Student: The target is a YabP/YqfC family sporulation protein from Oscillospiraceae, or possibly one domain of it: MKRKIKQKIKETLAFPAEVIMDSPKIVLEANYNVWIENYIGIIEYSDKEVKVNTADFIVKITGESLLMDFVTNEDLSISGKITSVVYE

The starting design is a 91-residue minibinder: SEEARDRRLARFLEQLLETNKGMYIFITVFDSLAAQNPSEKQIEQLIDASKDLKEIAKEEAPEEEREDLVEDFEENVEEAEELLEKKKAAN

Co-folded model of the target and the binder:
């Protein structure tokens, strides 16, 4: 069975064993950067769309040339030409 | 420049090796990184990171996930090596 962990992340929308319950903090710098604290998973990552799951909702970031600048256990940063940030 | 892109990828991958979530993040983002027309050096960085994360999984992954994580990283190695061969044949 191939890609069991990848498939599980897609099905559950969270990284395994993630239990963060705090609300996310989301900071948008103009239209070129989004910083997110307290995420529980990354469920989609491409140059046009990034979806980040949190305790409260999925943060969908749409744009062009999207790139994850850094990622830690607690936060992440996405840069590029951001056209929308939507909570789903 | 390509050198700047190489350094950014190297830094990002190094952060994943140092982050508890790094194994899962790499599994999630691998296809996107491979699809961005990477240079031979960038493909080699993906191979190296996949091998490093496979070894980290053997030593540090939760027991119930260890075999599955190792398998996911082995598949990443195989895909990146195939991509490297195709890249070299095109050049």
């Amino acid at each position: 069975m191939k890609r069991k962990i990848k498939q599980k992340i897609k099905e559950t929308l969270a990284f395994p064993a993630e239990v963060i319950m705090d609300s996310p903090k989301i900071v948008l710098e103009a239209n070129y950067n989004v910083w997110i604290e307290n995420y529980i998973g990354i469920i989609e990552y491409s140059d046009k769309e990034v979806k980040v799951n949190t305790a409260d909702f999925i943060v969908k970031i749409t744009g062009e040339s999207l790139l994850m600048d850094f990622v830690t256990n607690e936060d992440l940063s996405i840069s590029g030409k951001i056209t929308s940030v939507v909570y789903e | 420049s390509e050198e700047a892109r190489d350094r950014r990828l190297a830094r990002f991958l190094e952060q994943l090796l140092e982050t508890n979530k790094g194994m899962y993040i790499f599994i999630t983002v691998f296809d996107s990184l491979a699809a961005q027309n990477p240079s031979e050096k960038q493909i080699e960085q993906l191979i190296d990171a996949s091998k490093d994360l496979k070894e980290i999984a053997k030593e540090e992954a939760p027991e119930e996930e260890r075999e599955d994580l190792v398998e996911d990283f082995e598949e990443n190695v195989e895909e990146a090596e195939e991509l490297l061969e195709k890249k070299k044949a095109a050049n």

Where do they meet?

Tutor: Binder helix 2 lies against the target's helical Ile5, Lys6 and Ile9 and strand residues Ile42 and Tyr45. Helix 1 covers target Met68, Phe70 and Val71, the following loop meets Asn73, and helix 4 faces the target's basic N-terminus. Nothing here is measured: all structures and effects on binding are a model's predictions.

Student: Each mutant builds on the template, the best design so far. What do Q15R, I27T and E75A do together?

Tutor: Predicted binding is weaker, so the template stays. Originally, Gln15 rests on target Phe70, Ile27 on target Ile5 and Lys6, and Glu75 pairs with target Arg3. The mutant has no reliable placement, and no single mutation can be blamed.

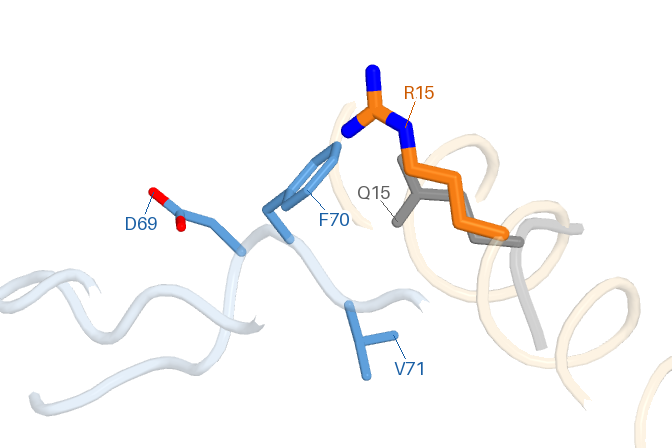
Q15R near target Asp69, Phe70 and Val71, with the old side chain gray, the new orange and target residues blue. These views use one predicted model apiece and draw its polar contacts as dashes; the discussion ignores those that don't recur across predictions.

Student: What about K21D, in helix 2?

Tutor: It is predicted to be severely damaging. Lys21 lies against target Phe15, Tyr39 and Asn73 and hydrogen-bonds to the backbones of the last two. With aspartate, no dependable pose emerges, plausibly because a short acid can neither reach nor donate those bonds.

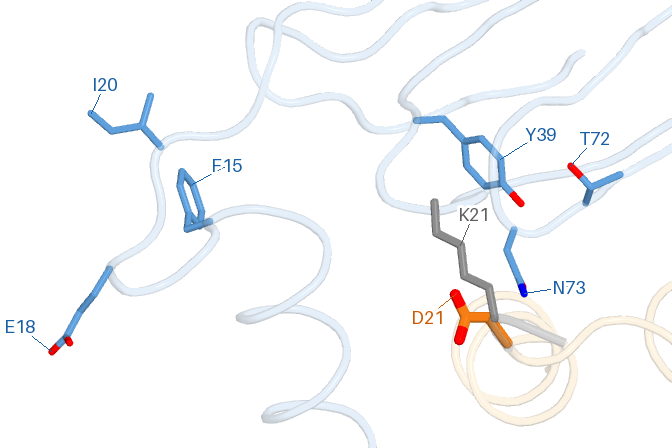
K21D with target Phe15, Tyr39 and Asn73.

Student: And L69Q, in helix 4?

Tutor: That is predicted to be neutral, and Leu69 stays. Both side chains touch target Ile5, suggesting this contact need not be fully hydrophobic.

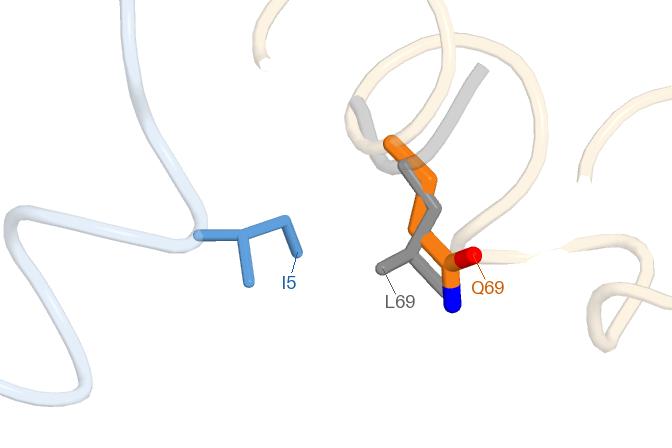
L69Q beside target Ile5.

Student: How does I27Y fare?

Tutor: Predicted binding is weaker. Ile27 fits against target Ile5 and Lys6, whereas the tyrosine mutant cannot be placed with confidence. The ring may be too bulky.

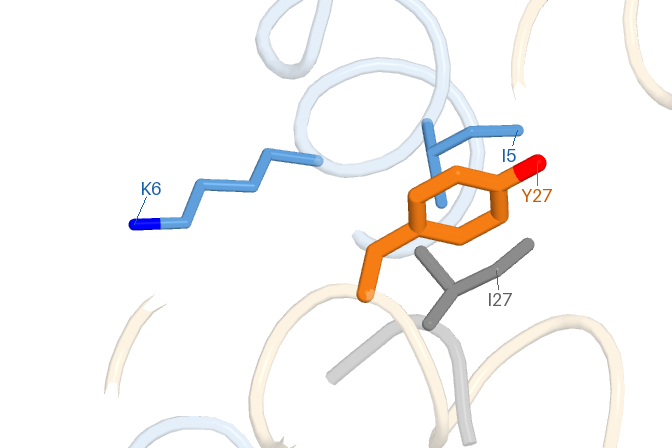
I27Y facing target Ile5 and Lys6.

Student: Suppose we combine S32L, E71F and E79D?

Tutor: The combination is predicted to be deleterious. In the template, Ser32 hydrogen-bonds to the target's Tyr45 backbone, Glu71 grazes target Met1, and Glu79 pairs with target Arg3. Leucine cannot make that side-chain bond and aspartate has less reach, but the mutant's pose is too uncertain to identify a cause.

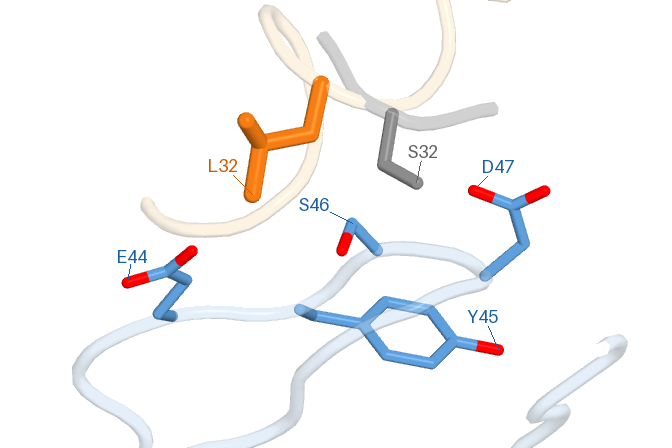
S32L near target Glu44, Tyr45, Ser46 and Asp47.

Student: What happens with N20S, in the loop?

Tutor: It is predicted to be advantageous and enters the template. Asn20 bonds to target Asn73 through its backbone. Serine keeps that bond and adds one from its hydroxyl, the likely source of the gain.

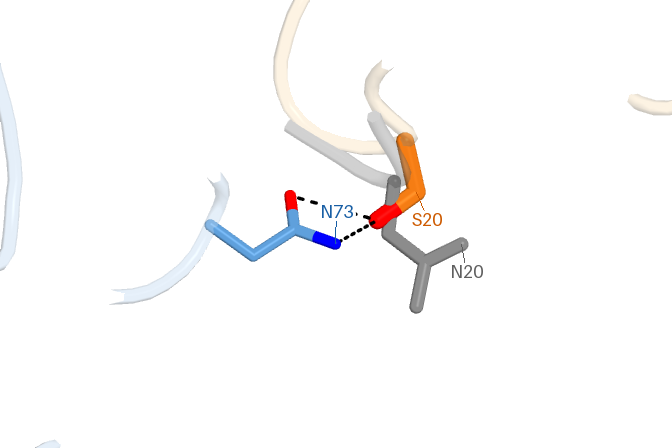
N20S beside target Asn73.

Student: And I27V?

Tutor: Predicted binding is stronger, so Val27 is carried forward. Isoleucine touches target Ile5 and Lys6, while valine touches Lys6 and Ile9. The smaller hydrophobic group may seat better against this helix, although some contacts disappear, including binder Tyr24 with target Ile5.

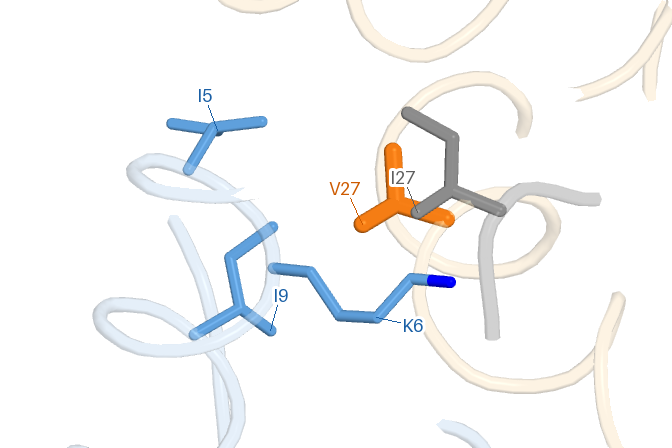
I27V with target Ile5, Lys6 and Ile9.

Student: What if R11Y and S32M accompany the reversal V27I?

Tutor: Together they are predicted to be strongly deleterious. Position 11 still only brushes target Asp69, and Ile27 shifts back from target Ile9 to Ile5. Met32 lies on target Glu44 and Tyr45 without serine's backbone bond, and binder Arg8 loses its salt bridge to target Asp69. The reversal probably contributes, but its share is unknown.

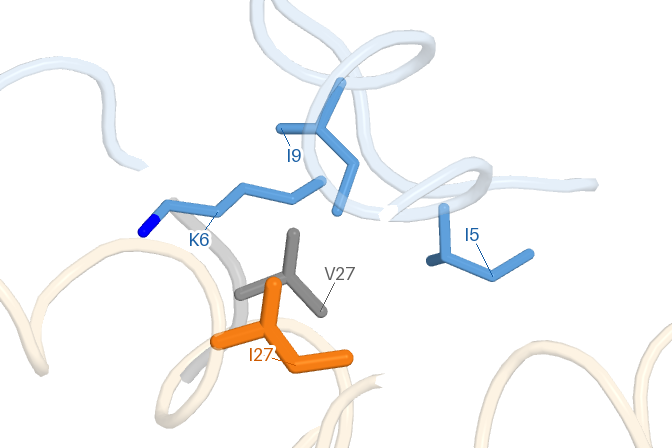
V27I with target Ile5, Lys6 and Ile9.

Student: What does D72K do in helix 4?

Tutor: It is predicted to be damaging. Asp72 only skims target Ile5 and Lys6 in this template. Lysine reaches target Ile9 but brings positive charge close to Lys6, and repulsion probably outweighs the added packing.

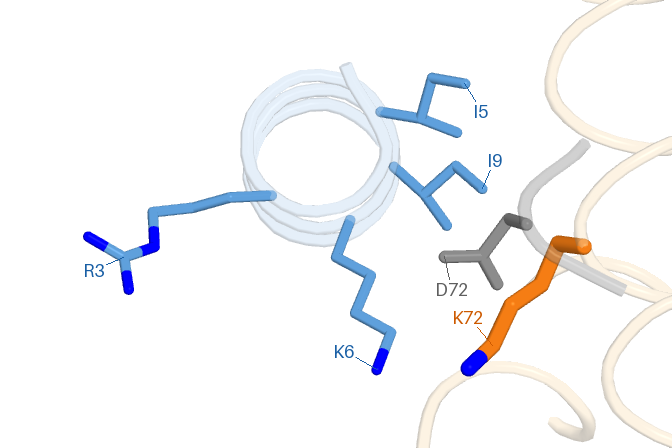
D72K near target Arg3, Ile5, Lys6 and Ile9.

Student: And E75Q, on the same helix?

Tutor: It is predicted to be tolerated, without a gain, so Glu75 stays. Glutamate rests on target Lys2, while glutamine touches and hydrogen-bonds to target Arg3. A charge seems dispensable here.

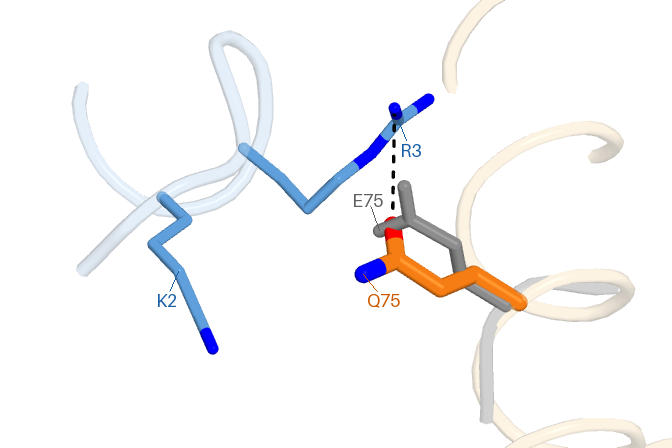
E75Q with target Lys2 and Arg3.

Student: Back in the loop, what about S20L?

Tutor: Predicted binding is much weaker. Leucine touches target Asn73 and keeps the backbone bond, but has no hydroxyl to bond with. The pose shifts, separating binder Phe12 from target Tyr45 and binder Val29 from target Ile42 and Glu44.

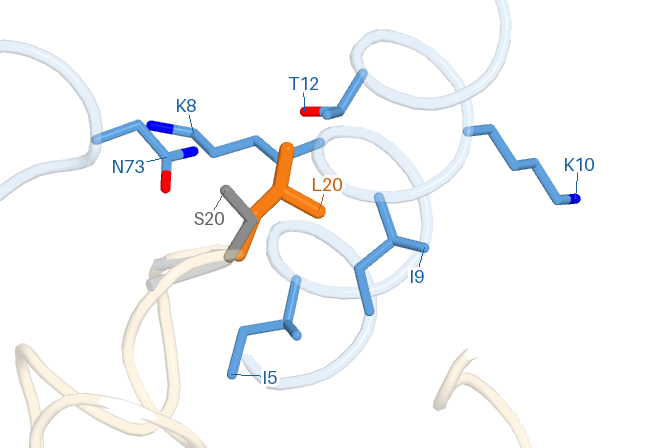
S20L, with the old binder laid onto the new pose, showing target Ile5, Ile9 and Asn73.

Student: And S20D?

Tutor: This mutant is predicted to be deleterious. Aspartate also keeps the backbone bond to target Asn73 while losing the side-chain one, and the same Phe12 and Val29 contacts go. Polarity alone seems insufficient; serine's size and hydroxyl probably matter.

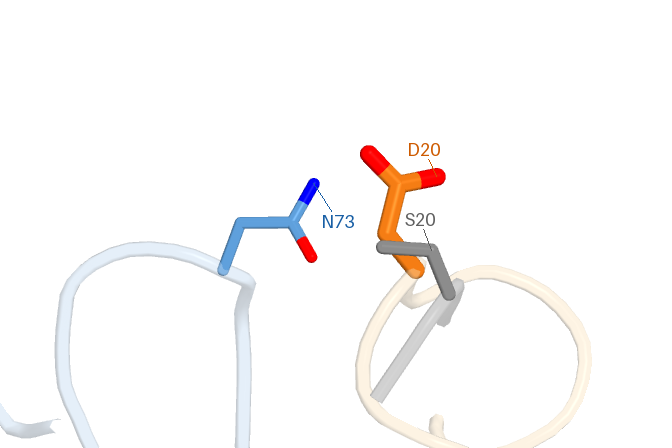
S20D beside target Asn73.

Student: How about R11I, in helix 1?

Tutor: Predicted binding is essentially unchanged, and Arg11 remains. Either residue scarcely reaches target Asp69, so this position appears peripheral.

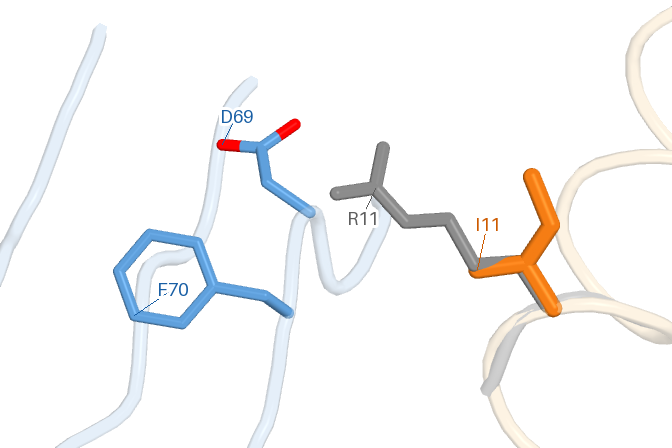
R11I near target Asp69 and Phe70.

Student: What comes of T28V, V29A and E75D together?

Tutor: They are predicted to be beneficial, and all three join the template. Thr28 touches target Ile43 and bonds to the Ile42 backbone; valine gives up that bond and nestles among target Ile9, Ile42 and Ile43. Ala29 keeps target Tyr45 but leaves Ile42 and Glu44, and Asp75 loosens its contact with target Lys2. Binder Asp31 gains a salt bridge to Lys2, while Ser32 loses its bond to Tyr45. Better hydrophobic fit may help, but no mutation can be credited alone.

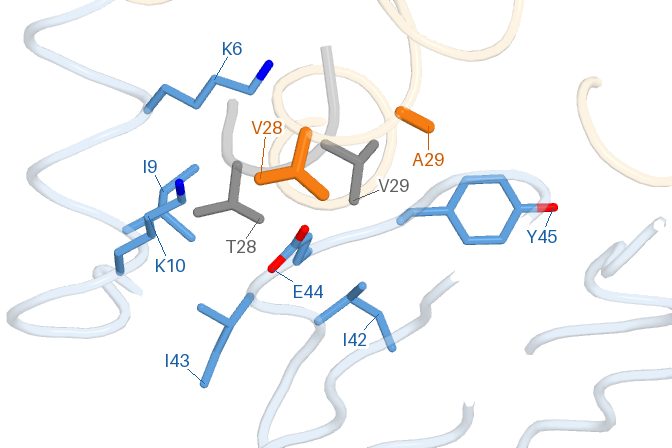
T28V and V29A with target Ile9, Ile42, Ile43, Glu44 and Tyr45.

Student: And S20Q with D31Y and E71I?

Tutor: Predicted binding is far weaker. Gln20 retains only the backbone bond to target Asn73. Tyr31 forfeits aspartate's salt bridges to target Lys2 and Lys6, and Ile71 loses glutamate's contact with target Met1. The lost polar interactions are plausible causes, though their effects cannot be separated.

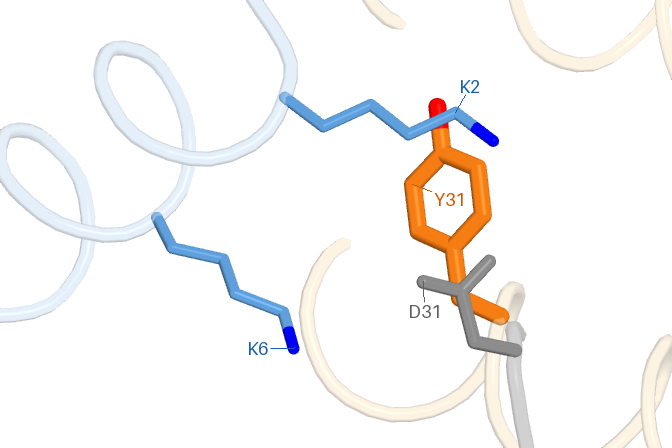
D31Y facing target Lys2 and Lys6.

Student: What about F12M, in helix 1?

Tutor: It is predicted to be advantageous and is kept. Phenylalanine covers target Tyr45, Met68 and Val71. Methionine holds the first two and reaches target Leu67, while binder Leu16 picks up Val71. A flexible chain may follow this hydrophobic surface better than a rigid ring.

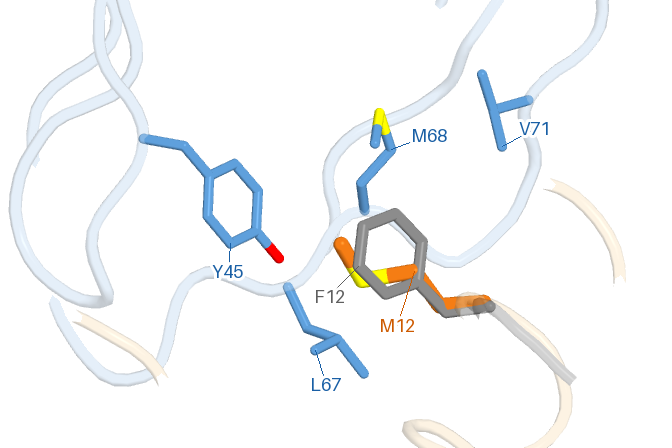
F12M among target Tyr45, Leu67, Met68 and Val71.

Student: Which design is best overall?

Tutor: The one carrying F12M, N20S, I27V, T28V, V29A and E75D, with a confidently modelled interface and much stronger predicted binding than the start: SEEARDRRLARMLEQLLETSKGMYIFVVAFDSLAAQNPSEKQIEQLIDASKDLKEIAKEEAPEEEREDLVEDFEDNVEEAEELLEKKKAAN

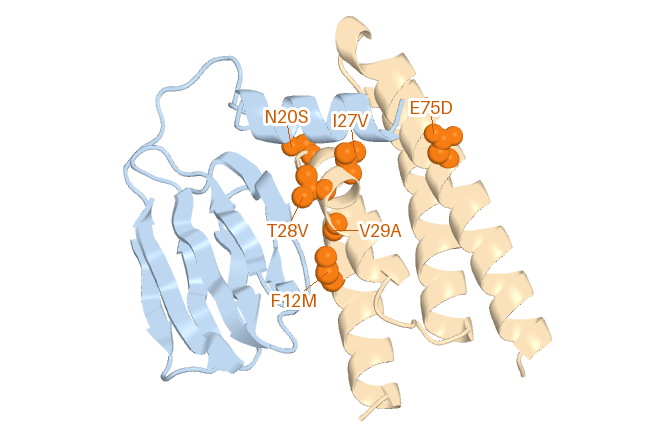
The final complex, target pale blue and binder pale orange, with side chains that differ from the start as orange spheres.

Student: So what does this target want from a binder?

Tutor: The predictions favor a hydrophobic center of modestly sized side chains: flexible Met12 on target Tyr45, Leu67 and Met68, and Val27 against target Lys6 and Ile9. Val28 and Ala29 suit the strand from target Ile42 to Tyr45, though they are supported only as part of a group. Binder Tyr24 and Ile25 add packing but are never varied.

Around target Asn73, the predictions favor the small hydroxyl of Ser20 and the long, hydrogen-bond-donating Lys21. Acidic Asp31, Asp72 and Glu79 complement the target's basic N-terminal region, while binder positions 11, 69 and 75 appear more permissive.

They argue against leucine or aspartate at binder position 20, aspartate at 21, an aromatic ring at 27 and positive charge at 72. Large replacements at 31 and 32 are also suspect, though seen only alongside other mutations.